# Substitutions in a minibinder against a Chitinophaga HPt domain-containing protein

Target sequence: MISIPFDERLDTAILNRVYAGNAQYAEHIFAHYLEGIDQYLTQITVSMKNCDYKQGAITSHLLVNWMNGVGLTELQPILKTMEEQFQQGKKEDLPQSLAALTAAEKEKRPIVEAQHIRLQELLSMR

Starting binder sequence: DDDEERFVQILILMLISIVKRVKKKTKDPEEVKKEIKEAVKFVKSVGKDGINDEEIKELLKLV

Predicted structure:
Amino acid sequence: MISIPFDERLDTAILNRVYAGNAQYAEHIFAHYLEGIDQYLTQITVSMKNCDYKQGAITSHLLVNWMNGVGLTELQPILKTMEEQFQQGKKEDLPQSLAALTAAEKEKRPIVEAQHIRLQELLSMR
Amino acid sequence: DDDEERFVQILILMLISIVKRVKKKTKDPEEVKKEIKEAVKFVKSVGKDGINDEEIKELLKLV
Repeated sequence: MISIPFDERLDTAILNRVYAGNAQYAEHIFAHYLEGIDQYLTQITVSMKNCDYKQGAITSHLLVNWMNGVGLTELQPILKTMEEQFQQGKKEDLPQSLAALTAAEKEKRPIVEAQHIRLQELLSMR
Repeated sequence: DDDEERFVQILILMLISIVKRVKKKTKDPEEVKKEIKEAVKFVKSVGKDGINDEEIKELLKLV
């Protein structure tokens, strides 16, 4: 059994369960997250500004799964709060939740980047 | 329950993402079919009883 060395600052339990040692699939998902995260955050911002609550809720829900897929499960409460705020049309609360999400993701992104490089290095050693 | 649903949702999202990448990157139709089959097999192996074959078929039609 080949084990992927996941950074302990990520949720290694979910990562080990999802990927089950498949470094190629893990690398693909980490790459996708890093390539797309800014666009997803922009989509939430635009949905908030346009009062497009259905799209905002959909994007927030999708982001829960992507962030869990890179082991950022600690951000799930912020995203679930935002999804609920979109569903309920609570325009006044959304800017604060989005700022909290953005700040938390900015703090964690270097960890995801380092893990992605480690996955690429692991794959190149084969 | 919610943790298991979350786990399954991550697996489905991963499968869709891999299939889209394979179809974009790989030009040989037989190699595309092989890689998709392998990805489906992996997801079913990890997800066990939580993965519905009919749901996978429907999702793959949309990708």

The target is an HPt domain-containing protein from Chitinophaga, possibly a single domain of it, and the binder is a 63-residue minibinder. All structures and binding outcomes here are computed, and none is measured.

The site is mostly helical. Target I14, V18, Y19, Y25, I29 and W66 offer nonpolar surface, accompanied by the polar R17, H28, N65, N68 and Q76. Binder helix 1 runs across it from E4 to R21, and helix 2 contributes F42. Each trial modifies the parent, meaning the best design so far. Substitutions always refer to the binder.

## Helix 2 and the start of helix 1

In trial 1, F42H is predicted to be neutral for binding. Binder F42 lies against target Y19, A20, N22 and Y25. Histidine keeps the tyrosine contacts, gives up A20 and N22, and hydrogen-bonds to the backbone of target V18. Elsewhere, binder Q9 gains a hydrogen bond to target N65, while binder R6 leaves target N68. These changes may cancel, and the parent is retained.

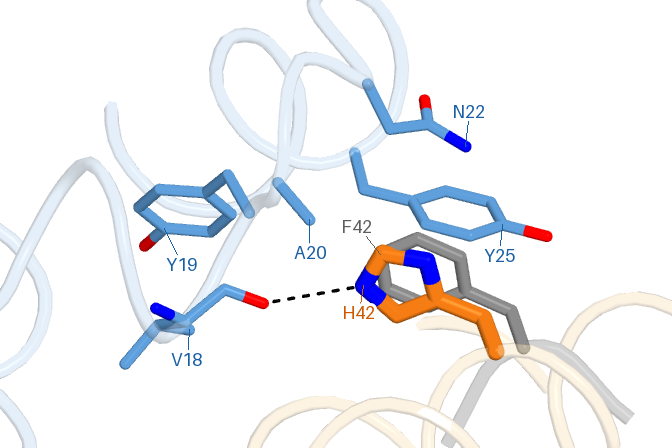
F42H near target V18, Y19 and Y25, with the old side chain in gray, the new in orange and target residues in blue. Throughout, dashed lines are the polar contacts of just the one model drawn; only those that persist from model to model count as bonds in the text.

Trial 2 flags R6P+I10A for a possible large loss of affinity. In the parent, binder R6 touches target N68 and hydrogen-bonds to Q76, while binder I10 meets target I14, V18 and N68. The variant cannot be placed reliably. Proline removes the hydrogen-bonding side chain and may distort the helix, and alanine covers little surface, so either could be responsible.

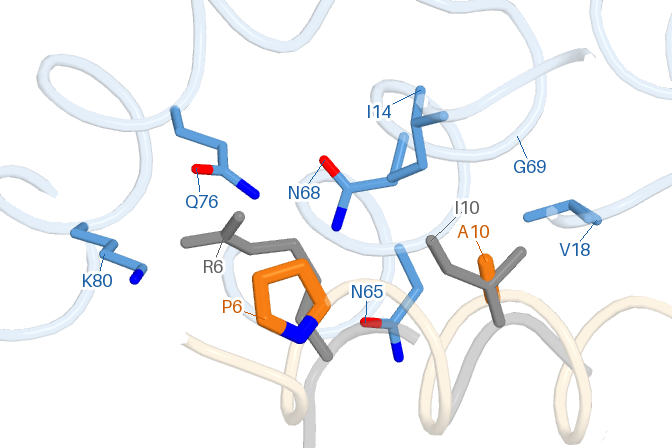
R6P+I10A near target I14, V18, N68 and Q76.

With the parent as the baseline, F7V in trial 3 raises predicted affinity. Valine contacts target R17 and V18 just as phenylalanine does. Binder V46 now also reaches target R17, including through a backbone hydrogen bond, although binder R6 loses target N68 and binder L11 and M14 lose target V18. The smaller side chain may let helix 2 settle closer to the target. F7V is carried forward.

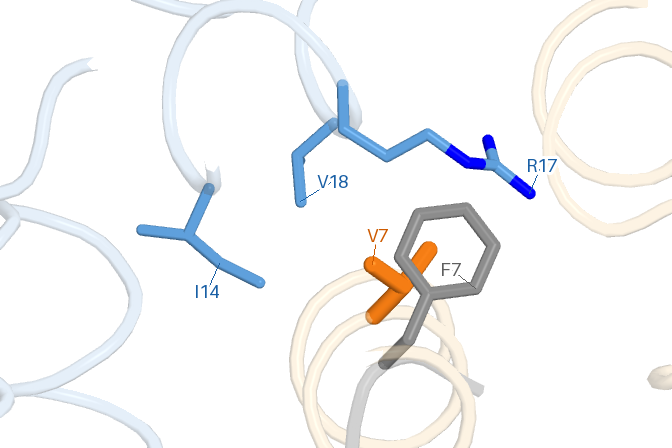
F7V near target I14, R17 and V18.

## Helix 1 along the nonpolar surface

Applied in trial 4, M14Q is predicted to be strongly detrimental. Binder M14 sits among target Y19, Y25 and I29, and with glutamine there is no dependable model of the complex. The side chains are similar in length, which suggests that a polar amide is a poor replacement for methionine in these nonpolar surroundings.

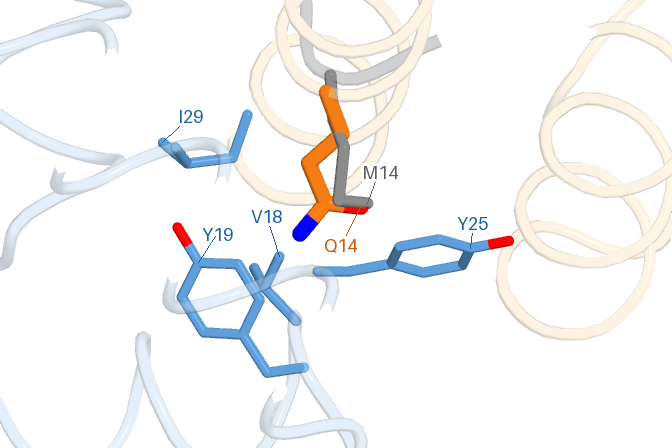
M14Q near target Y19, Y25 and I29.

Trial 5 marks E4Y+V7L as a possible large affinity loss. Binder E4 forms a salt bridge with target R17, which the uncharged tyrosine only grazes. L7 keeps valine's contacts, but binder V46 loses target R17 and binder I10 loses target G69. A new salt bridge from binder R21 to target E27 apparently does not compensate. The lost charge and the added bulk may both matter.

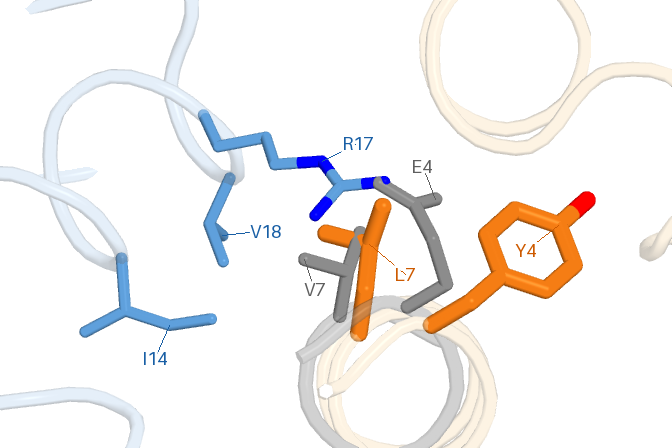
E4Y+V7L near target I14, R17 and V18.

Relative to the parent, D3Y+I10L+E38Y+A39E in trial 6 sharply lowers predicted affinity. Binder D3 and E38 are marginal to the interface, whereas I10 contacts target V18, N68 and G69, and A39 has a backbone hydrogen bond with target Y25. The variant's position is uncertain. Leucine's different branching or the charge at 39 could interfere, but neither is isolated.

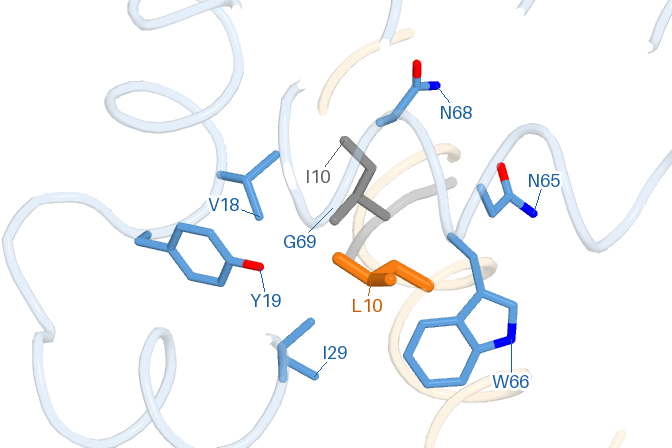
I10L near target V18, N68 and G69.

## Contacts around target Y25, H28 and W66

In trial 7, Q9L+M14I+R21G+F42S is predicted to be very damaging to binding. Binder Q9 hardly reaches target N65, but M14 and F42 both cover target Y19 and Y25, and R21 hydrogen-bonds to target H28. No reliable complex emerges. Glycine and serine remove much of this surface, and isoleucine lacks methionine's reach, so several causes are plausible.

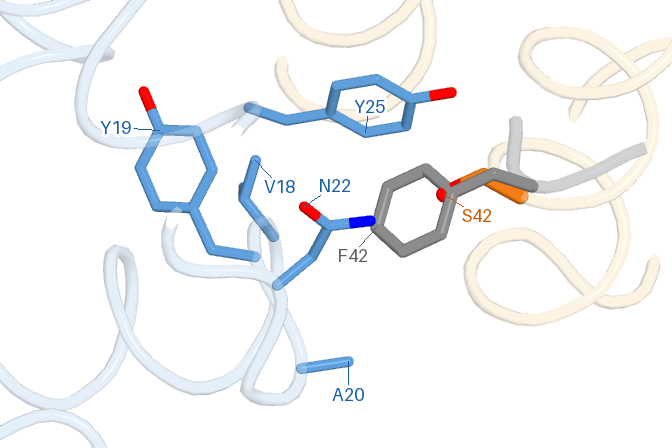
F42S, overlaid on the earlier design's pose, near target Y19, A20, N22 and Y25.

Trial 8 flags L11V+S17K+I18Y+V46R for a possible steep fall in affinity. In the parent, binder S17 hydrogen-bonds to target H28, binder I18 lies against target Y25 and H28, and binder V46 meets target R17 and V18. Binder L11 is peripheral. The variant has no well-defined placement. Lysine and tyrosine may crowd target H28, and R46 could repel target R17.

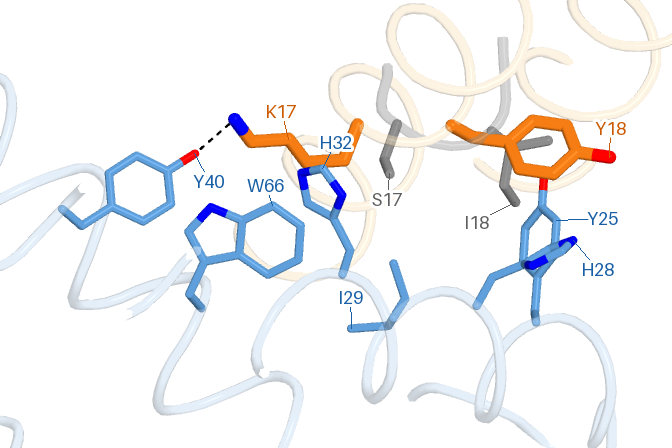
S17K+I18Y near target Y25, H28, I29 and H32.

Against the parent, Q9N+S17V in trial 9 leaves predicted affinity about level. Binder V17 trades serine's hydrogen bonding to target H28 for contact with target H28, I29, H32 and W66. Binder N9 rests on target N65 more fully than glutamine does. Nonpolar contact may therefore stand in for the hydrogen bonding, at least in this pairing. The parent is unchanged.

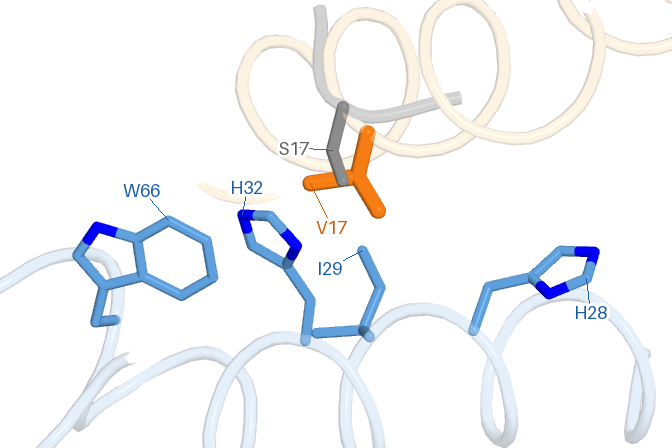
S17V near target H28, I29, H32 and W66.

In trial 10, V7L+Q9E+L13W+I18L is predicted to be detrimental. Binder W13 adds target I29 and H32 to leucine's contacts with N65 and W66. Binder L7 and L18 keep their predecessors' partners, and E9 remains marginal. As in trial 5, which also contains V7L, binder V46 loses target R17 and binder I10 loses target G69. This recurrence suggests that leucine at 7 shifts the binder, though it is never tested alone.

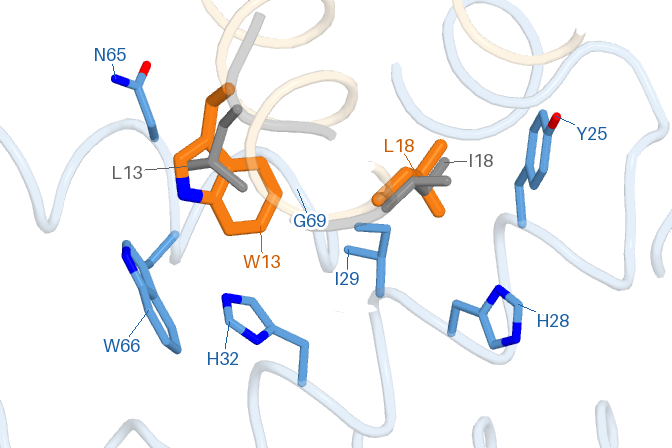
L13W+I18L near target Y25, H28, I29, H32, N65 and W66.

Trial 11 marks E4D+V7A+L11F+L13F as a possible large affinity loss. In the parent, binder E4, V7 and L11 face target R17 or V18, and binder L13 lies on target N65 and W66. The variant cannot be positioned with confidence. Aspartate preserves the charge, but alanine may cover too little and the phenylalanines may crowd the interface.

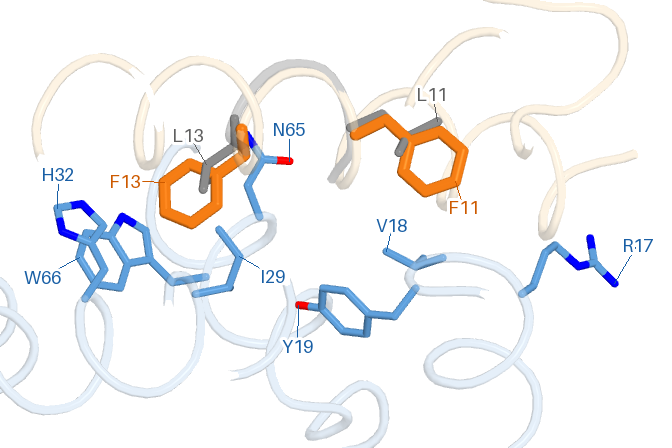
L11F+L13F near target V18, N65 and W66.

## The target R17–Y25 segment and its neighbors

With the parent as the baseline, F42H+V46S in trial 12 raises predicted affinity. Binder H42 again gives up target A20 and N22, hydrogen-bonds to the backbone of target V18 and stays against Y19 and Y25. Binder S46 replaces valine's nonpolar contacts with hydrogen bonds to the backbone of target R17 and V18. Binder L11 and K48 also gain contacts, with target V18 and R17 respectively.

Satisfying exposed backbone groups may explain the gain. F42H alone is neutral in trial 1, but that parent has F7, so neither substitution can take the credit. Both are carried forward.

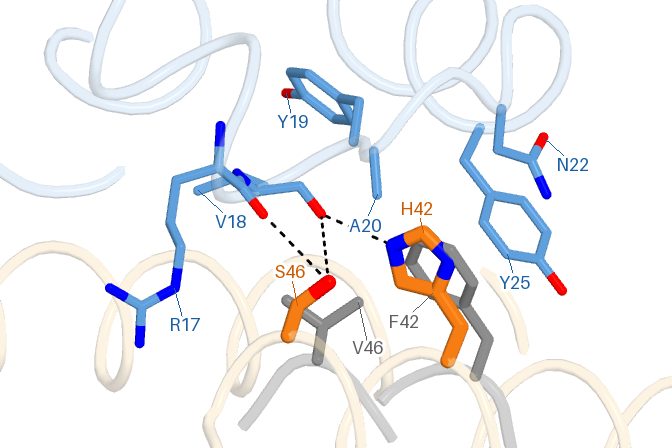
F42H+V46S near target R17, V18, Y19 and Y25.

Applied in trial 13, M14Q+E30K is predicted to be strongly detrimental. Binder Q14 keeps methionine's neighbors and even hydrogen-bonds to target Y19 and Y25, while binder position 30 has no consistent target contact before or after. Binder V7, I10 and L11 lose contacts as S17, I18 and R21 gain them. Together with trial 4, this suggests that the new hydrogen bonds do not repay the cost of burying an amide.

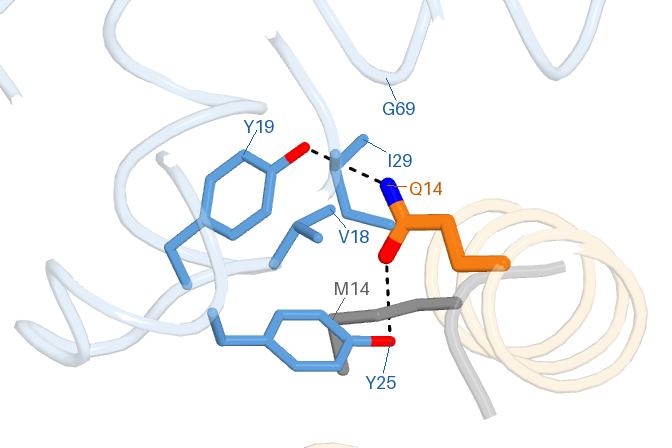
M14Q near target V18, Y19, Y25 and I29.

Trial 14 flags R6Q+S17R+E35S+H42M for a possible large drop in affinity. The substitutions replace binder side chains that hydrogen-bond to target Q76 (R6), H28 (S17) and the V18 backbone (H42), along with the peripheral E35. No trustworthy complex results. Arginine at 17 may be too long, as suspected for lysine, but the effects cannot be separated.

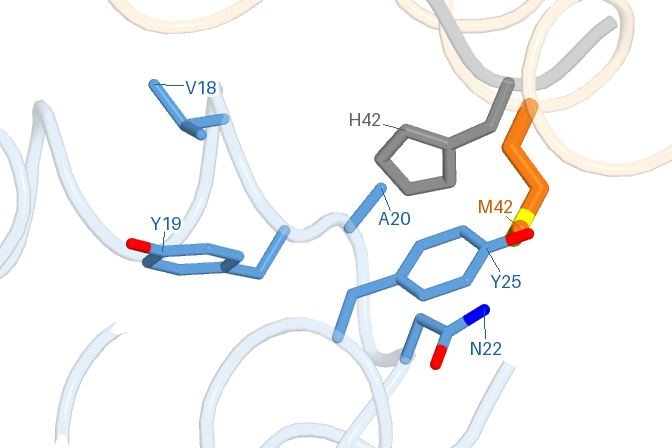
H42M, overlaid on the earlier design's pose, near target V18, Y19 and Y25.

Relative to the parent, M14F in trial 15 greatly lowers predicted affinity. Methionine's fit among target Y19, Y25 and I29 gives way to an uncertain binding mode. Since phenylalanine is also nonpolar, hydrophobicity alone appears insufficient. The pocket probably needs a slender, flexible side chain as well.

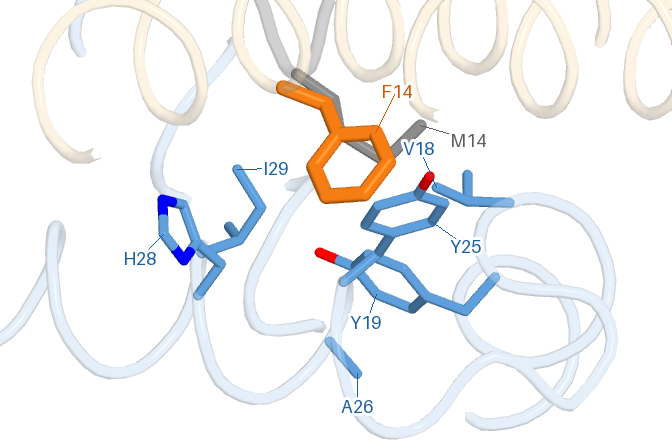
M14F near target Y19, Y25 and I29.

In trial 16, I10H+L13S+H42V+K48G is predicted to be highly unfavorable for binding. Binder I10 and L13 cover target I14, V18, N65, W66, N68 and G69 between them, and the variant has no reliable placement. Polar replacements probably suit this surface poorly, and valine cannot make the side-chain hydrogen bond of H42. Removing the charge of binder K48 from beside target R17 is not enough to offset the loss.

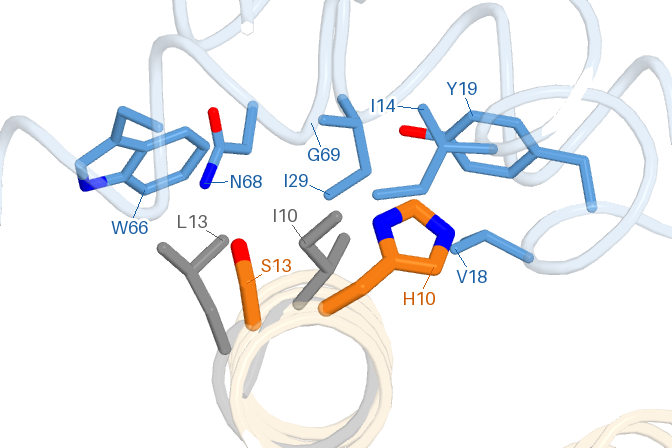
I10H+L13S, overlaid on the earlier design's pose, near target V18, W66, N68 and G69.

## The two ends of the interface and its center

Trial 17 marks E4D+R21Y+A39L+S46V as a possible affinity gain. Binder D4 preserves the salt bridge to target R17, and Y21 lies against target H28 without arginine's hydrogen bond. Binder L39 keeps the backbone hydrogen bond with target Y25 and adds contact with that residue. The restored V46 exchanges serine's hydrogen bonds for contact with target V18.

Elsewhere, binder I18 gains target H28, and binder K48 no longer holds its charge near target R17, although binder I10 and L11 lose some contact. Better coverage of target Y25 and H28 and reduced repulsion may both help. All four substitutions are carried forward, with none individually credited.

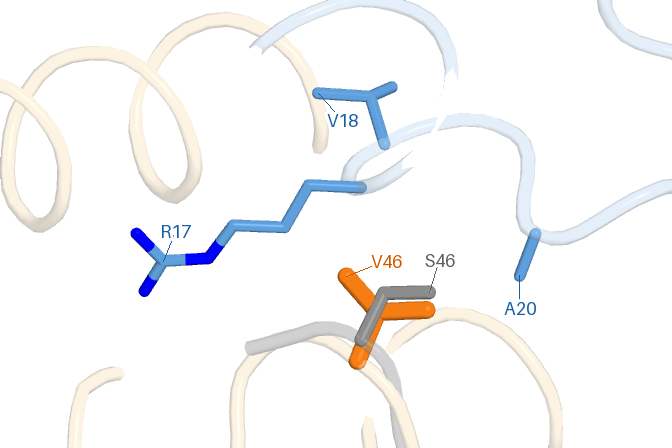
S46V near target R17, V18 and A20.

Against the parent, Q9I+I10E+S17K+E38L in trial 18 sharply lowers predicted affinity. Binder Q9 and E38 only skim the target, whereas I10 meets target V18, N68 and G69, and S17 hydrogen-bonds to target H28. The variant's placement is unresolved. A buried charge at 10 and a long lysine at 17 are the likeliest causes.

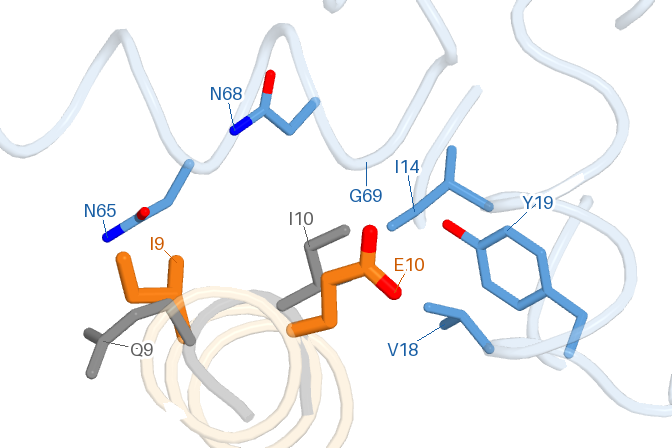
Q9I+I10E, overlaid on the earlier design's pose, near target V18, N65, N68 and G69.

In trial 19, M14Q+Y21R is predicted to be strongly detrimental. Binder M14 contacts target Y19, Y25 and I29, and Y21 rests on target H28, but the variant yields no dependable complex. Earlier parents tolerate R21, while M14Q alone causes a large predicted loss, so glutamine is the more probable cause.

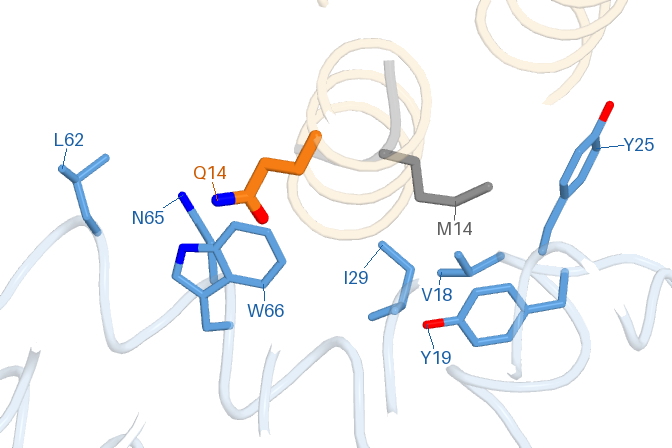
M14Q near target Y19, Y25 and I29.

## What the target favors

The best design comes from trial 17 and differs from the start by E4D+F7V+R21Y+A39L+F42H. It is predicted to bind far better than the starting binder, with a confidently modelled interface.

Final binder sequence: DDDDERVVQILILMLISIVKYVKKKTKDPEEVKKEIKELVKHVKSVGKDGINDEEIKELLKLV

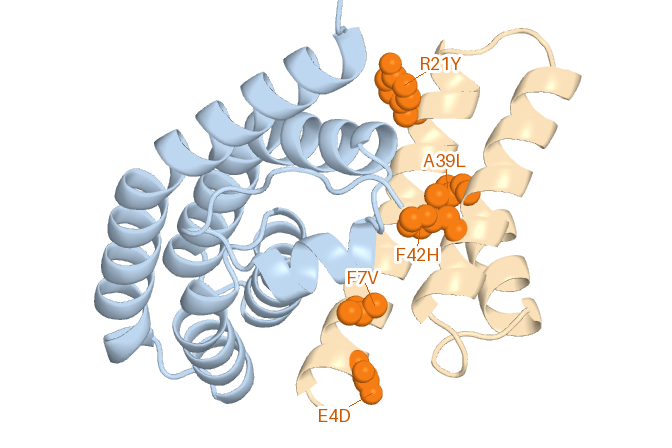
The final complex, with the target in pale blue, the binder in pale orange and side chains that differ from the start as orange spheres.

The predictions favor a nonpolar center on binder helix 1. M14 among target Y19, Y25 and I29 is the clearest requirement, since glutamine and phenylalanine each fare badly alone. I10 over target V18, N68 and G69 and L13 against target N65 and W66 also appear worth keeping, although they are changed only in combinations. At binder position 7, valine is preferred to phenylalanine.

Around this center, the favored designs have an acidic residue at 4 for target R17, R6 for target Q76, and a small residue at 17, serine or valine, beside target H28. I18, Y21 and L39 cover target Y25 and H28. H42 combines ring contact with a hydrogen bond to the target backbone, and position 46 accepts valine or serine.

The predictions argue against polar or bulky replacements at binder position 14. With less certainty, they also disfavor polar residues at 10 and 13, long basic residues at 17, leucine at 7 and loss of the negative charge at 4.